Single-residue changes to a nanobody against an HNH endonuclease

The target is an HNH endonuclease from Gammaproteobacteria, possibly one domain of the full protein.

Target sequence: MDAYGEVCAITGCNLPAVLEAAHIHPYKGTHTNVASNGLLLRADIHTLFDLGLIAIESDTMTVRVSPKLRGTDYSILDGSSLRLASKESQRASPEALDWHRSQCDWCA

Starting nanobody, numbered sequentially along the chain: QVQLQESGGGLVQAGGSLRLSCVASGRTSSINGFVWFRQAPGKERKFVAAIVFGLTRYAESVKGRFTISRDNAKNTVHLQMNSLKPEDTAVYYCHSTDVRTDAHYWGKGTQVTVSS

A model of the two together, with the target as the first chain:
Amino acid sequence: MDAYGEVCAITGCNLPAVLEAAHIHPYKGTHTNVASNGLLLRADIHTLFDLGLIAIESDTMTVRVSPKLRGTDYSILDGSSLRLASKESQRASPEALDWHRSQCDWCA
Amino acid sequence: QVQLQESGGGLVQAGGSLRLSCVASGRTSSINGFVWFRQAPGKERKFVAAIVFGLTRYAESVKGRFTISRDNAKNTVHLQMNSLKPEDTAVYYCHSTDVRTDAHYWGKGTQVTVSS
Repeated sequence: MDAYGEVCAITGCNLPAVLEAAHIHPYKGTHTNVASNGLLLRADIHTLFDLGLIAIESDTMTVRVSPKLRGTDYSILDGSSLRLASKESQRASPEALDWHRSQCDWCA
Repeated sequence: QVQLQESGGGLVQAGGSLRLSCVASGRTSSINGFVWFRQAPGKERKFVAAIVFGLTRYAESVKGRFTISRDNAKNTVHLQMNSLKPEDTAVYYCHSTDVRTDAHYWGKGTQVTVSS
């Protein structure tokens, strides 16, 4: 629940009306509906994430923003730390994050 | 400060169409994207569609029926709603965020009622 400090994993936004549970790996079925395949994201951030304009480096849990967004206010998020669930088992899976990042043509 | 004002709501029969508009005024240079939400009576607000720098995302329940678009010259975002169903009945809200300050802007909402 948002009353327990649930916030956008990328921006820290805590307004529940605009937060969404985003799938990291877009599989359907029971394997895709686990906490480790989800991030809580503000709706605009969710949009950019799904379109591959924001990605996560899983070894450092660092937010990366596409060069296509340079000159926009979203560039401020590049290099920030991904917020992690307090329970380690609920934290975003490095494997899922790596899969998502592999879909981004601007990721090194 | 940014002000958002929705318009274009009304009563329509199932299968019909409506076009919603949201006009932004004030310090609109801080607006990076727009999101439409809707709220049915007694329910929580739910995501409908987003447009961020011309890139769009839709709720599964509206894909293929609704189209979001933005007119940058007029600081206006539109939601074209086709093939309307009674379950689309709700107050529709336009929302935007200033990414640098995390300020949230909401319109007052526009009522859409789809009769069967």

Nothing here is measured experimentally; all structures and binding effects are computational predictions.

The first design makes the change A50Q in CDR2. Against the running best, which is the starting nanobody, the variant is predicted to bind more weakly. Binder Ala50 only grazes target Thr47. With glutamine there is no reliable model of the complex, so its contacts are unknown. A longer polar side chain may simply lack room here. Ala50 stays.

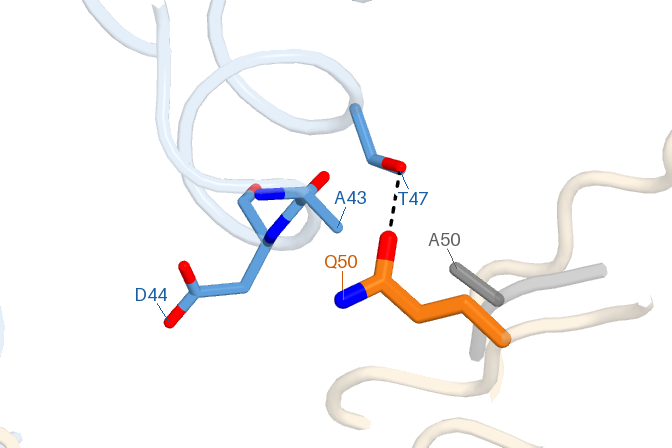
A50Q near target Ala43, Asp44 and Thr47, with the old side chain gray, the new one orange and target residues blue. The close-ups each come from a single predicted structure, whose polar contacts are dashed; a bond that most other predictions lack is treated as absent in the text.

With H95I installed in CDR3, the nanobody is expected to be an inferior binder. Binder His95 rests against target Val18. Isoleucine might seem a natural partner for valine, but the variant cannot be placed on the target with confidence. One possibility is that a branched aliphatic group fits this space less well than a flat ring. His95 is retained.

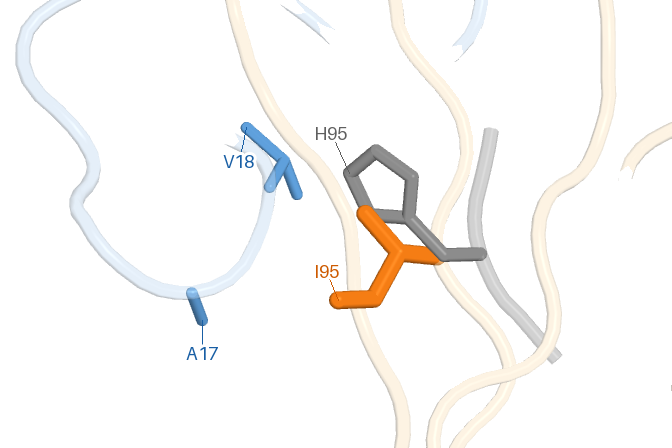
H95I beside target Ala17 and Val18.

Following V52T in CDR2, predicted affinity for the target decreases relative to the running best. Binder Val52 nestles among target Asp44, Thr47, Leu48 and Tyr74. Threonine has nearly the same shape but trades a methyl for a hydroxyl. Its contacts are uncertain, though burying a polar group beside leucine and tyrosine would plausibly cost more in lost hydration than it returns. The change is dropped.

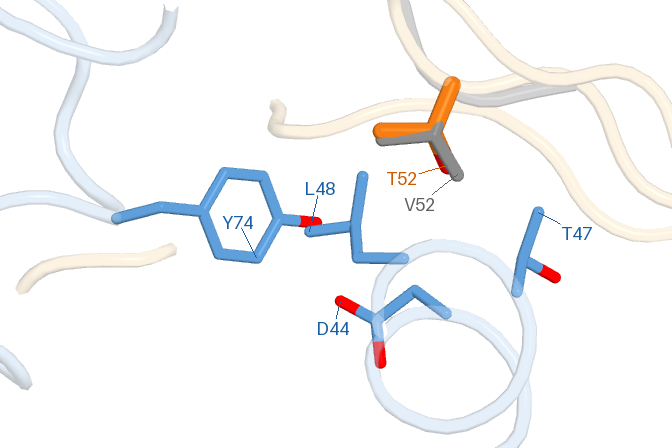
V52T laid onto the earlier design's pose, with target Asp44, Thr47, Leu48 and Tyr74.

The next design carries F53L in CDR2, and versus the running best it is predicted to bind more tightly. Binder Phe53 touches target Leu69, Thr72 and Tyr74, and leucine keeps the contacts with Thr72 and Tyr74. Binder Asn32 also stops pressing against target Asp73, although their hydrogen bond remains. Since contacts are only lost, they do not explain the gain; the smaller side chain may just sit more comfortably. F53L is carried forward.

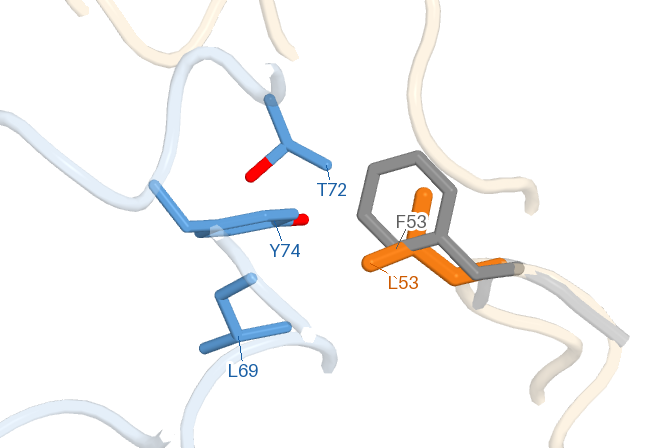
F53L with target Leu69, Thr72 and Tyr74.

With N32Y installed in CDR1, the nanobody is modelled as a superior binder. Binder Asn32 hydrogen-bonds to target Asp73 and touches Tyr74. Tyrosine preserves both interactions, adds a hydrogen bond to the Asp73 backbone, and lies against Thr72 and Asp73 as well.

Elsewhere, binder Ser30 gains a hydrogen bond to target Asp73, binder Asp98 no longer sits close to that like charge, and binder Phe47 loses contact with target Ala43. Broader packing and a more favorable polar environment around Asp73 probably account for the improvement. N32Y joins F53L in the running best.

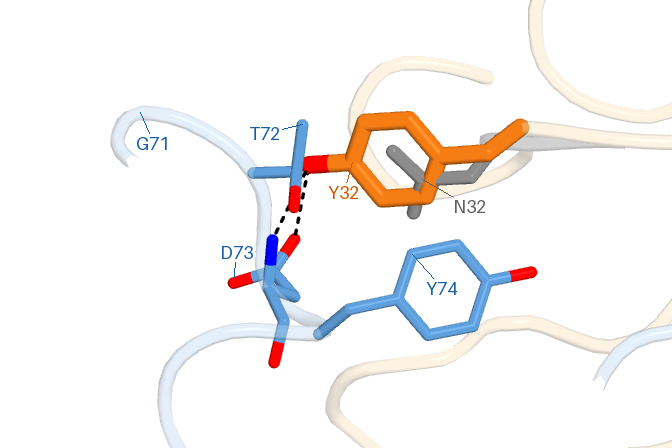
N32Y with target Gly71, Thr72, Asp73 and Tyr74.

After Y32H at the same position, computed affinity falls below that of the running best. Like tyrosine, the histidine lies against target Thr72, Asp73 and Tyr74 and hydrogen-bonds to both the backbone and side chain of Asp73. The contacts therefore offer no explanation. The smaller ring might cover less surface or make the same bonds with poorer geometry. Tyr32 stays.

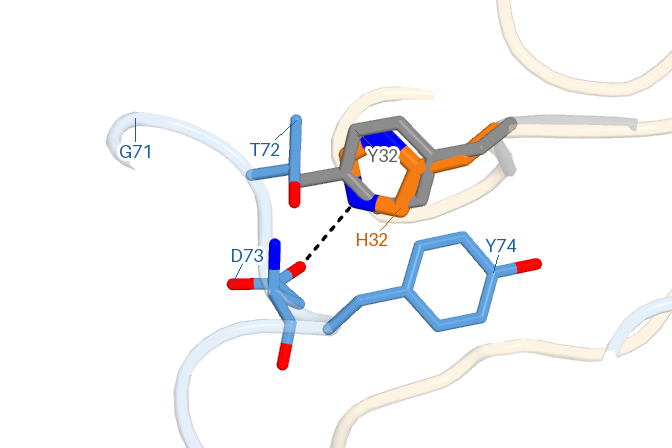
Y32H with target Gly71, Thr72, Asp73 and Tyr74.

The R57V variant, changed in CDR2, is predicted to bind far more weakly than the running best. Binder Arg57 forms a salt bridge with target Glu20, hydrogen-bonds to the backbone of Ala43, and both touches and hydrogen-bonds to His46 and Thr47. No trustworthy arrangement emerges for the variant. Valine's side chain has neither a charge nor a hydrogen-bond donor, so loss of this polar network is the likely cause. Arg57 is kept.

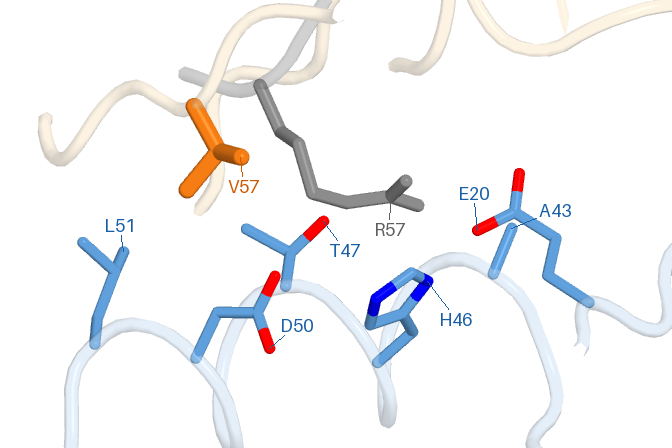
R57V with target Glu20, Ala43, His46, Thr47, Asp50 and Leu51.

With D102Q in CDR3, the design is expected to be a better binder than the running best. Binder Asp102 forms a salt bridge with target Arg42. Glutamine gives up the charge pairing but still hydrogen-bonds to Arg42, and it also bonds to the backbone of target Thr11. Its extra length and its amide, which can both donate and accept hydrogen bonds, may suit this spot better than a short carboxylate. D102Q is carried forward with F53L and N32Y.

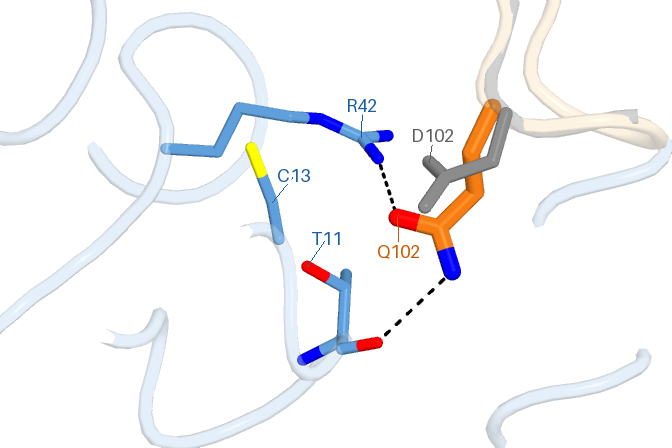
D102Q with target Thr11, Cys13 and Arg42.

Following T97V in CDR3, predicted affinity is roughly maintained. Binder Thr97 leans on target Arg42, and the similarly shaped valine does too, which suggests that shape matters more here than the hydroxyl. Binder Gln102 loses its hydrogen bond to the target Thr11 backbone with no clear net cost, a reason for caution in crediting that bond alone for the previous gain. The running best keeps Thr97.

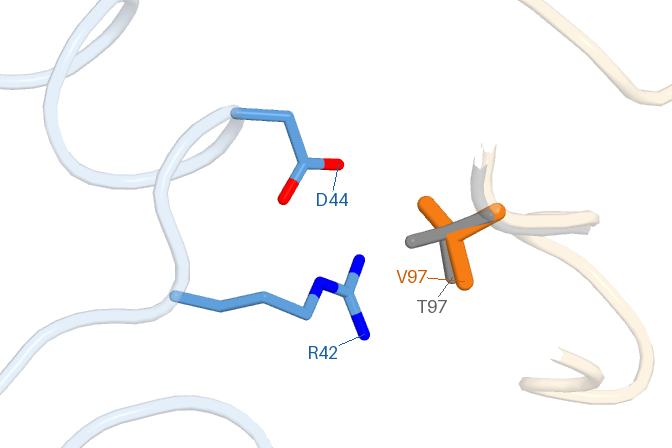
T97V with target Arg42 and Asp44.

The next design carries R57H, and against the running best its modelled binding is far weaker. Histidine still touches target His46 and Thr47, but it lacks arginine's salt bridge to Glu20 and its hydrogen bonds to Ala43, His46 and Thr47. The contact that Arg57 makes with target Asp50 in the current model also goes. Histidine is shorter and mostly uncharged at neutral pH, so it probably cannot span these partners. The change is discarded.

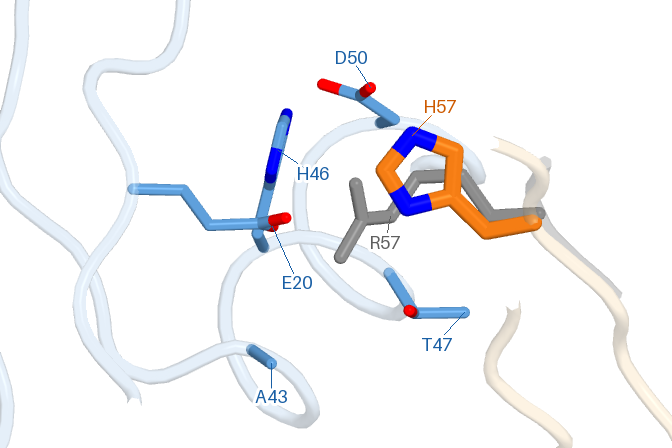
R57H with target Glu20, Ala43, His46, Thr47 and Asp50.

With H104F installed in CDR3, the nanobody is predicted to be a much poorer binder. Binder His104 sits against target Leu15; phenylalanine keeps that contact and adds one with Cys13. This does not account for so large a loss. The slightly smaller size or the polar nitrogens of histidine may help the loop hold its shape, but that is conjecture. His104 stays.

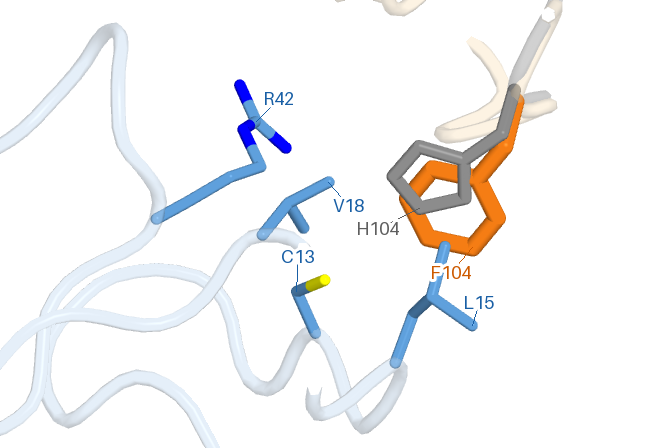
H104F with target Cys13, Leu15, Val18 and Arg42.

After L53V in the binder's CDR2, computed affinity remains about level with the running best. Binder Leu53 touches target Thr72 and Tyr74, whereas valine touches target Leu69 instead. Phenylalanine reaches all of these residues yet fares worse than leucine, so the position seems to prefer a modest aliphatic side chain without depending on one particular partner. Leucine is retained.

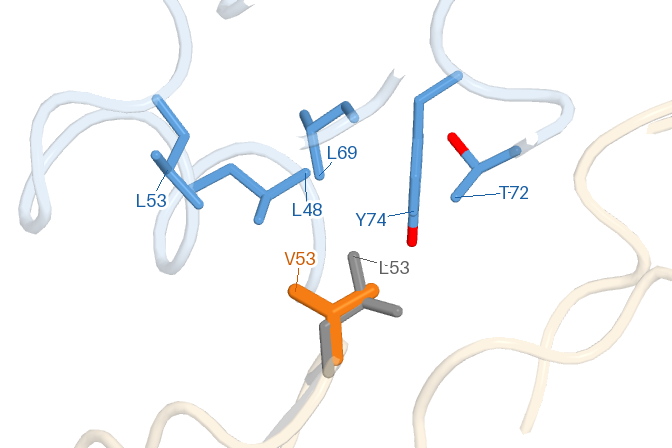
The binder's L53V with target Leu48, Leu53, Leu69, Thr72 and Tyr74.

The H95A variant, changed in CDR3, is predicted to bind much more weakly than the running best. The contact between binder His95 and target Val18 disappears, and alanine finds no consistent partner on the target. Binder His104 gains a contact with target Cys13, apparently without making up the loss. Removing the ring may leave a cavity. Because isoleucine also fares poorly here, histidine's shape or polarity probably matters as well as its bulk. His95 remains.

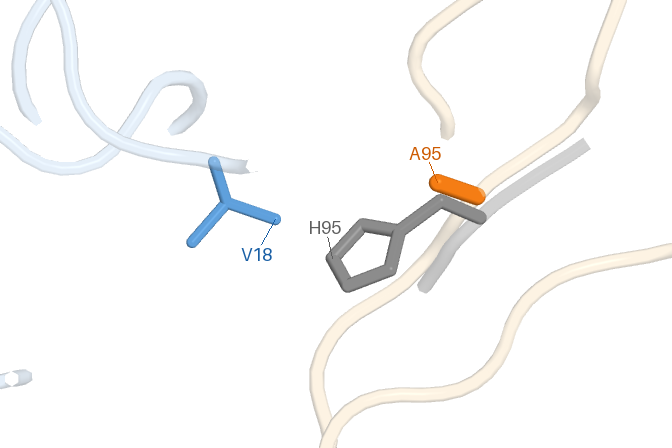
H95A with target Val18.

With R57V installed again, now in a running best that includes D102Q, the nanobody is expected to be a far inferior binder. This time the model does place the valine, against target Thr47 and Leu51. The salt bridge to Glu20 and the hydrogen bonds to Ala43, His46 and Thr47 are all absent. As with histidine, packing alone seems unable to replace arginine's polar network. Arg57 stays.

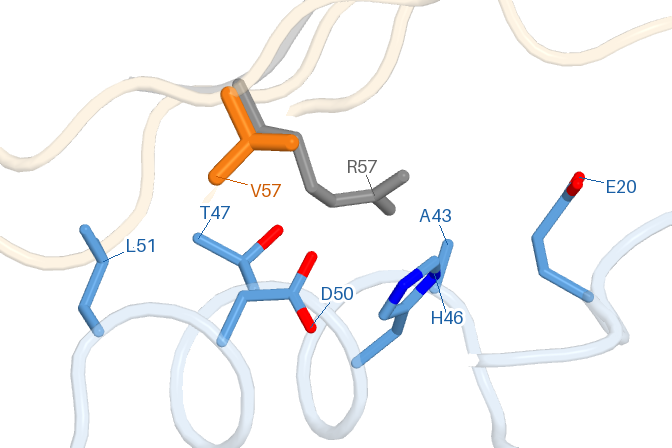
R57V alongside target Glu20, Ala43, His46, Thr47, Asp50 and Leu51.

Following Y32R in CDR1, predicted affinity drops steeply from that of the running best. Arginine might look like a good match for target Asp73, but no salt bridge forms in the model. It touches only target Tyr74, giving up tyrosine's contacts with Thr72 and Asp73 and the hydrogen bonds to Asp73. A nearby opposite charge appears to be of little use unless the geometry lets the two meet. Tyr32 is kept.

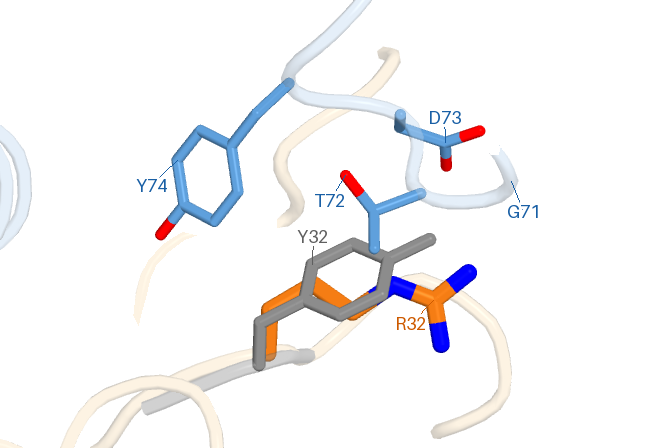
Y32R with target Gly71, Thr72, Asp73 and Tyr74.

The Q102W variant, changed in CDR3, is computed to bind far more weakly than the running best. Binder Gln102 hydrogen-bonds to target Arg42 and the Thr11 backbone. Tryptophan lies against Thr11, Arg42 and Leu77 but makes neither bond. Both aspartate and glutamine give Arg42 a polar partner, so the large ring may crowd this charged group while leaving it unsatisfied. Gln102 stays.

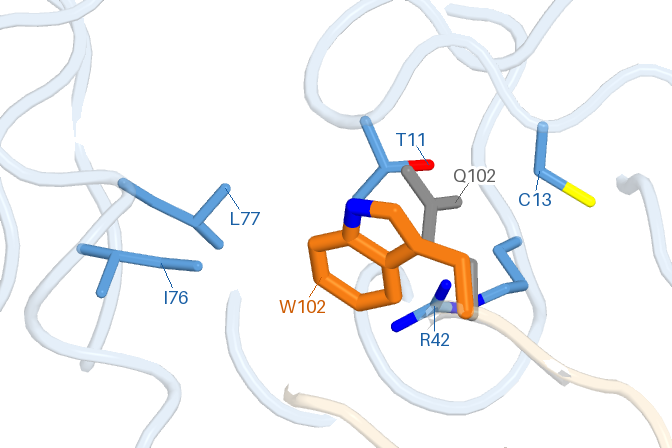
Q102W with target Thr11, Cys13, Arg42, Ile76 and Leu77.

The best design overall carries N32Y, F53L and D102Q. It is predicted to bind far better than the starting nanobody, and its interface is modelled with moderate confidence.

Final sequence: QVQLQESGGGLVQAGGSLRLSCVASGRTSSIYGFVWFRQAPGKERKFVAAIVLGLTRYAESVKGRFTISRDNAKNTVHLQMNSLKPEDTAVYYCHSTDVRTQAHYWGKGTQVTVSS

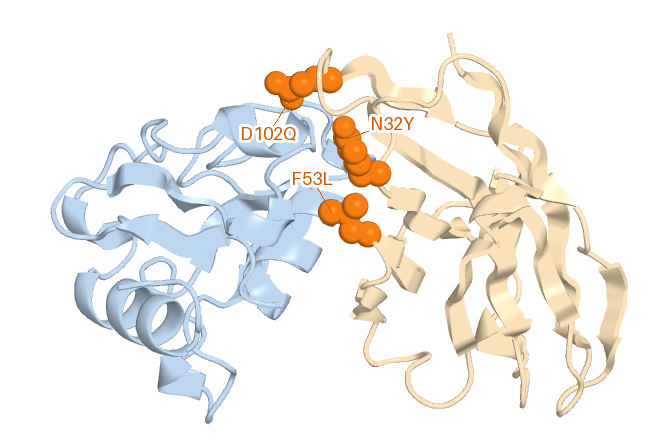
The whole final complex, with the target pale blue, the binder pale orange and the side chains that differ from the start as orange spheres.

Against this target, the predictions favor a binder with well-placed polar anchors. Binder position 57 calls for arginine, whose reach and charge link target Glu20, Ala43, His46 and Thr47. Position 32 does best with tyrosine, which covers target Thr72 to Tyr74 and hydrogen-bonds to Asp73. Position 102 does best with glutamine, a neutral amide between target Arg42 and the Thr11 backbone.

Around these anchors, the predictions favor a close fit: histidine at binder positions 95 and 104, facing target Val18 and Leu15 respectively, a small alanine at 50, a nonpolar valine at 52, and leucine or valine at 53. Position 97 accepts threonine or valine. Other modelled contacts, including those of the binder's framework residues Phe37, Phe47 and Trp106, are untested.

The predictions argue against shortening Arg57, putting histidine or arginine at 32, placing a bulky aromatic at 102, introducing polar groups at 50 or 52, and swapping either CDR3 histidine for a nonpolar residue. Touching more of the target is not in itself a sign of better predicted binding, especially when a hydrogen bond or salt bridge is given up for it.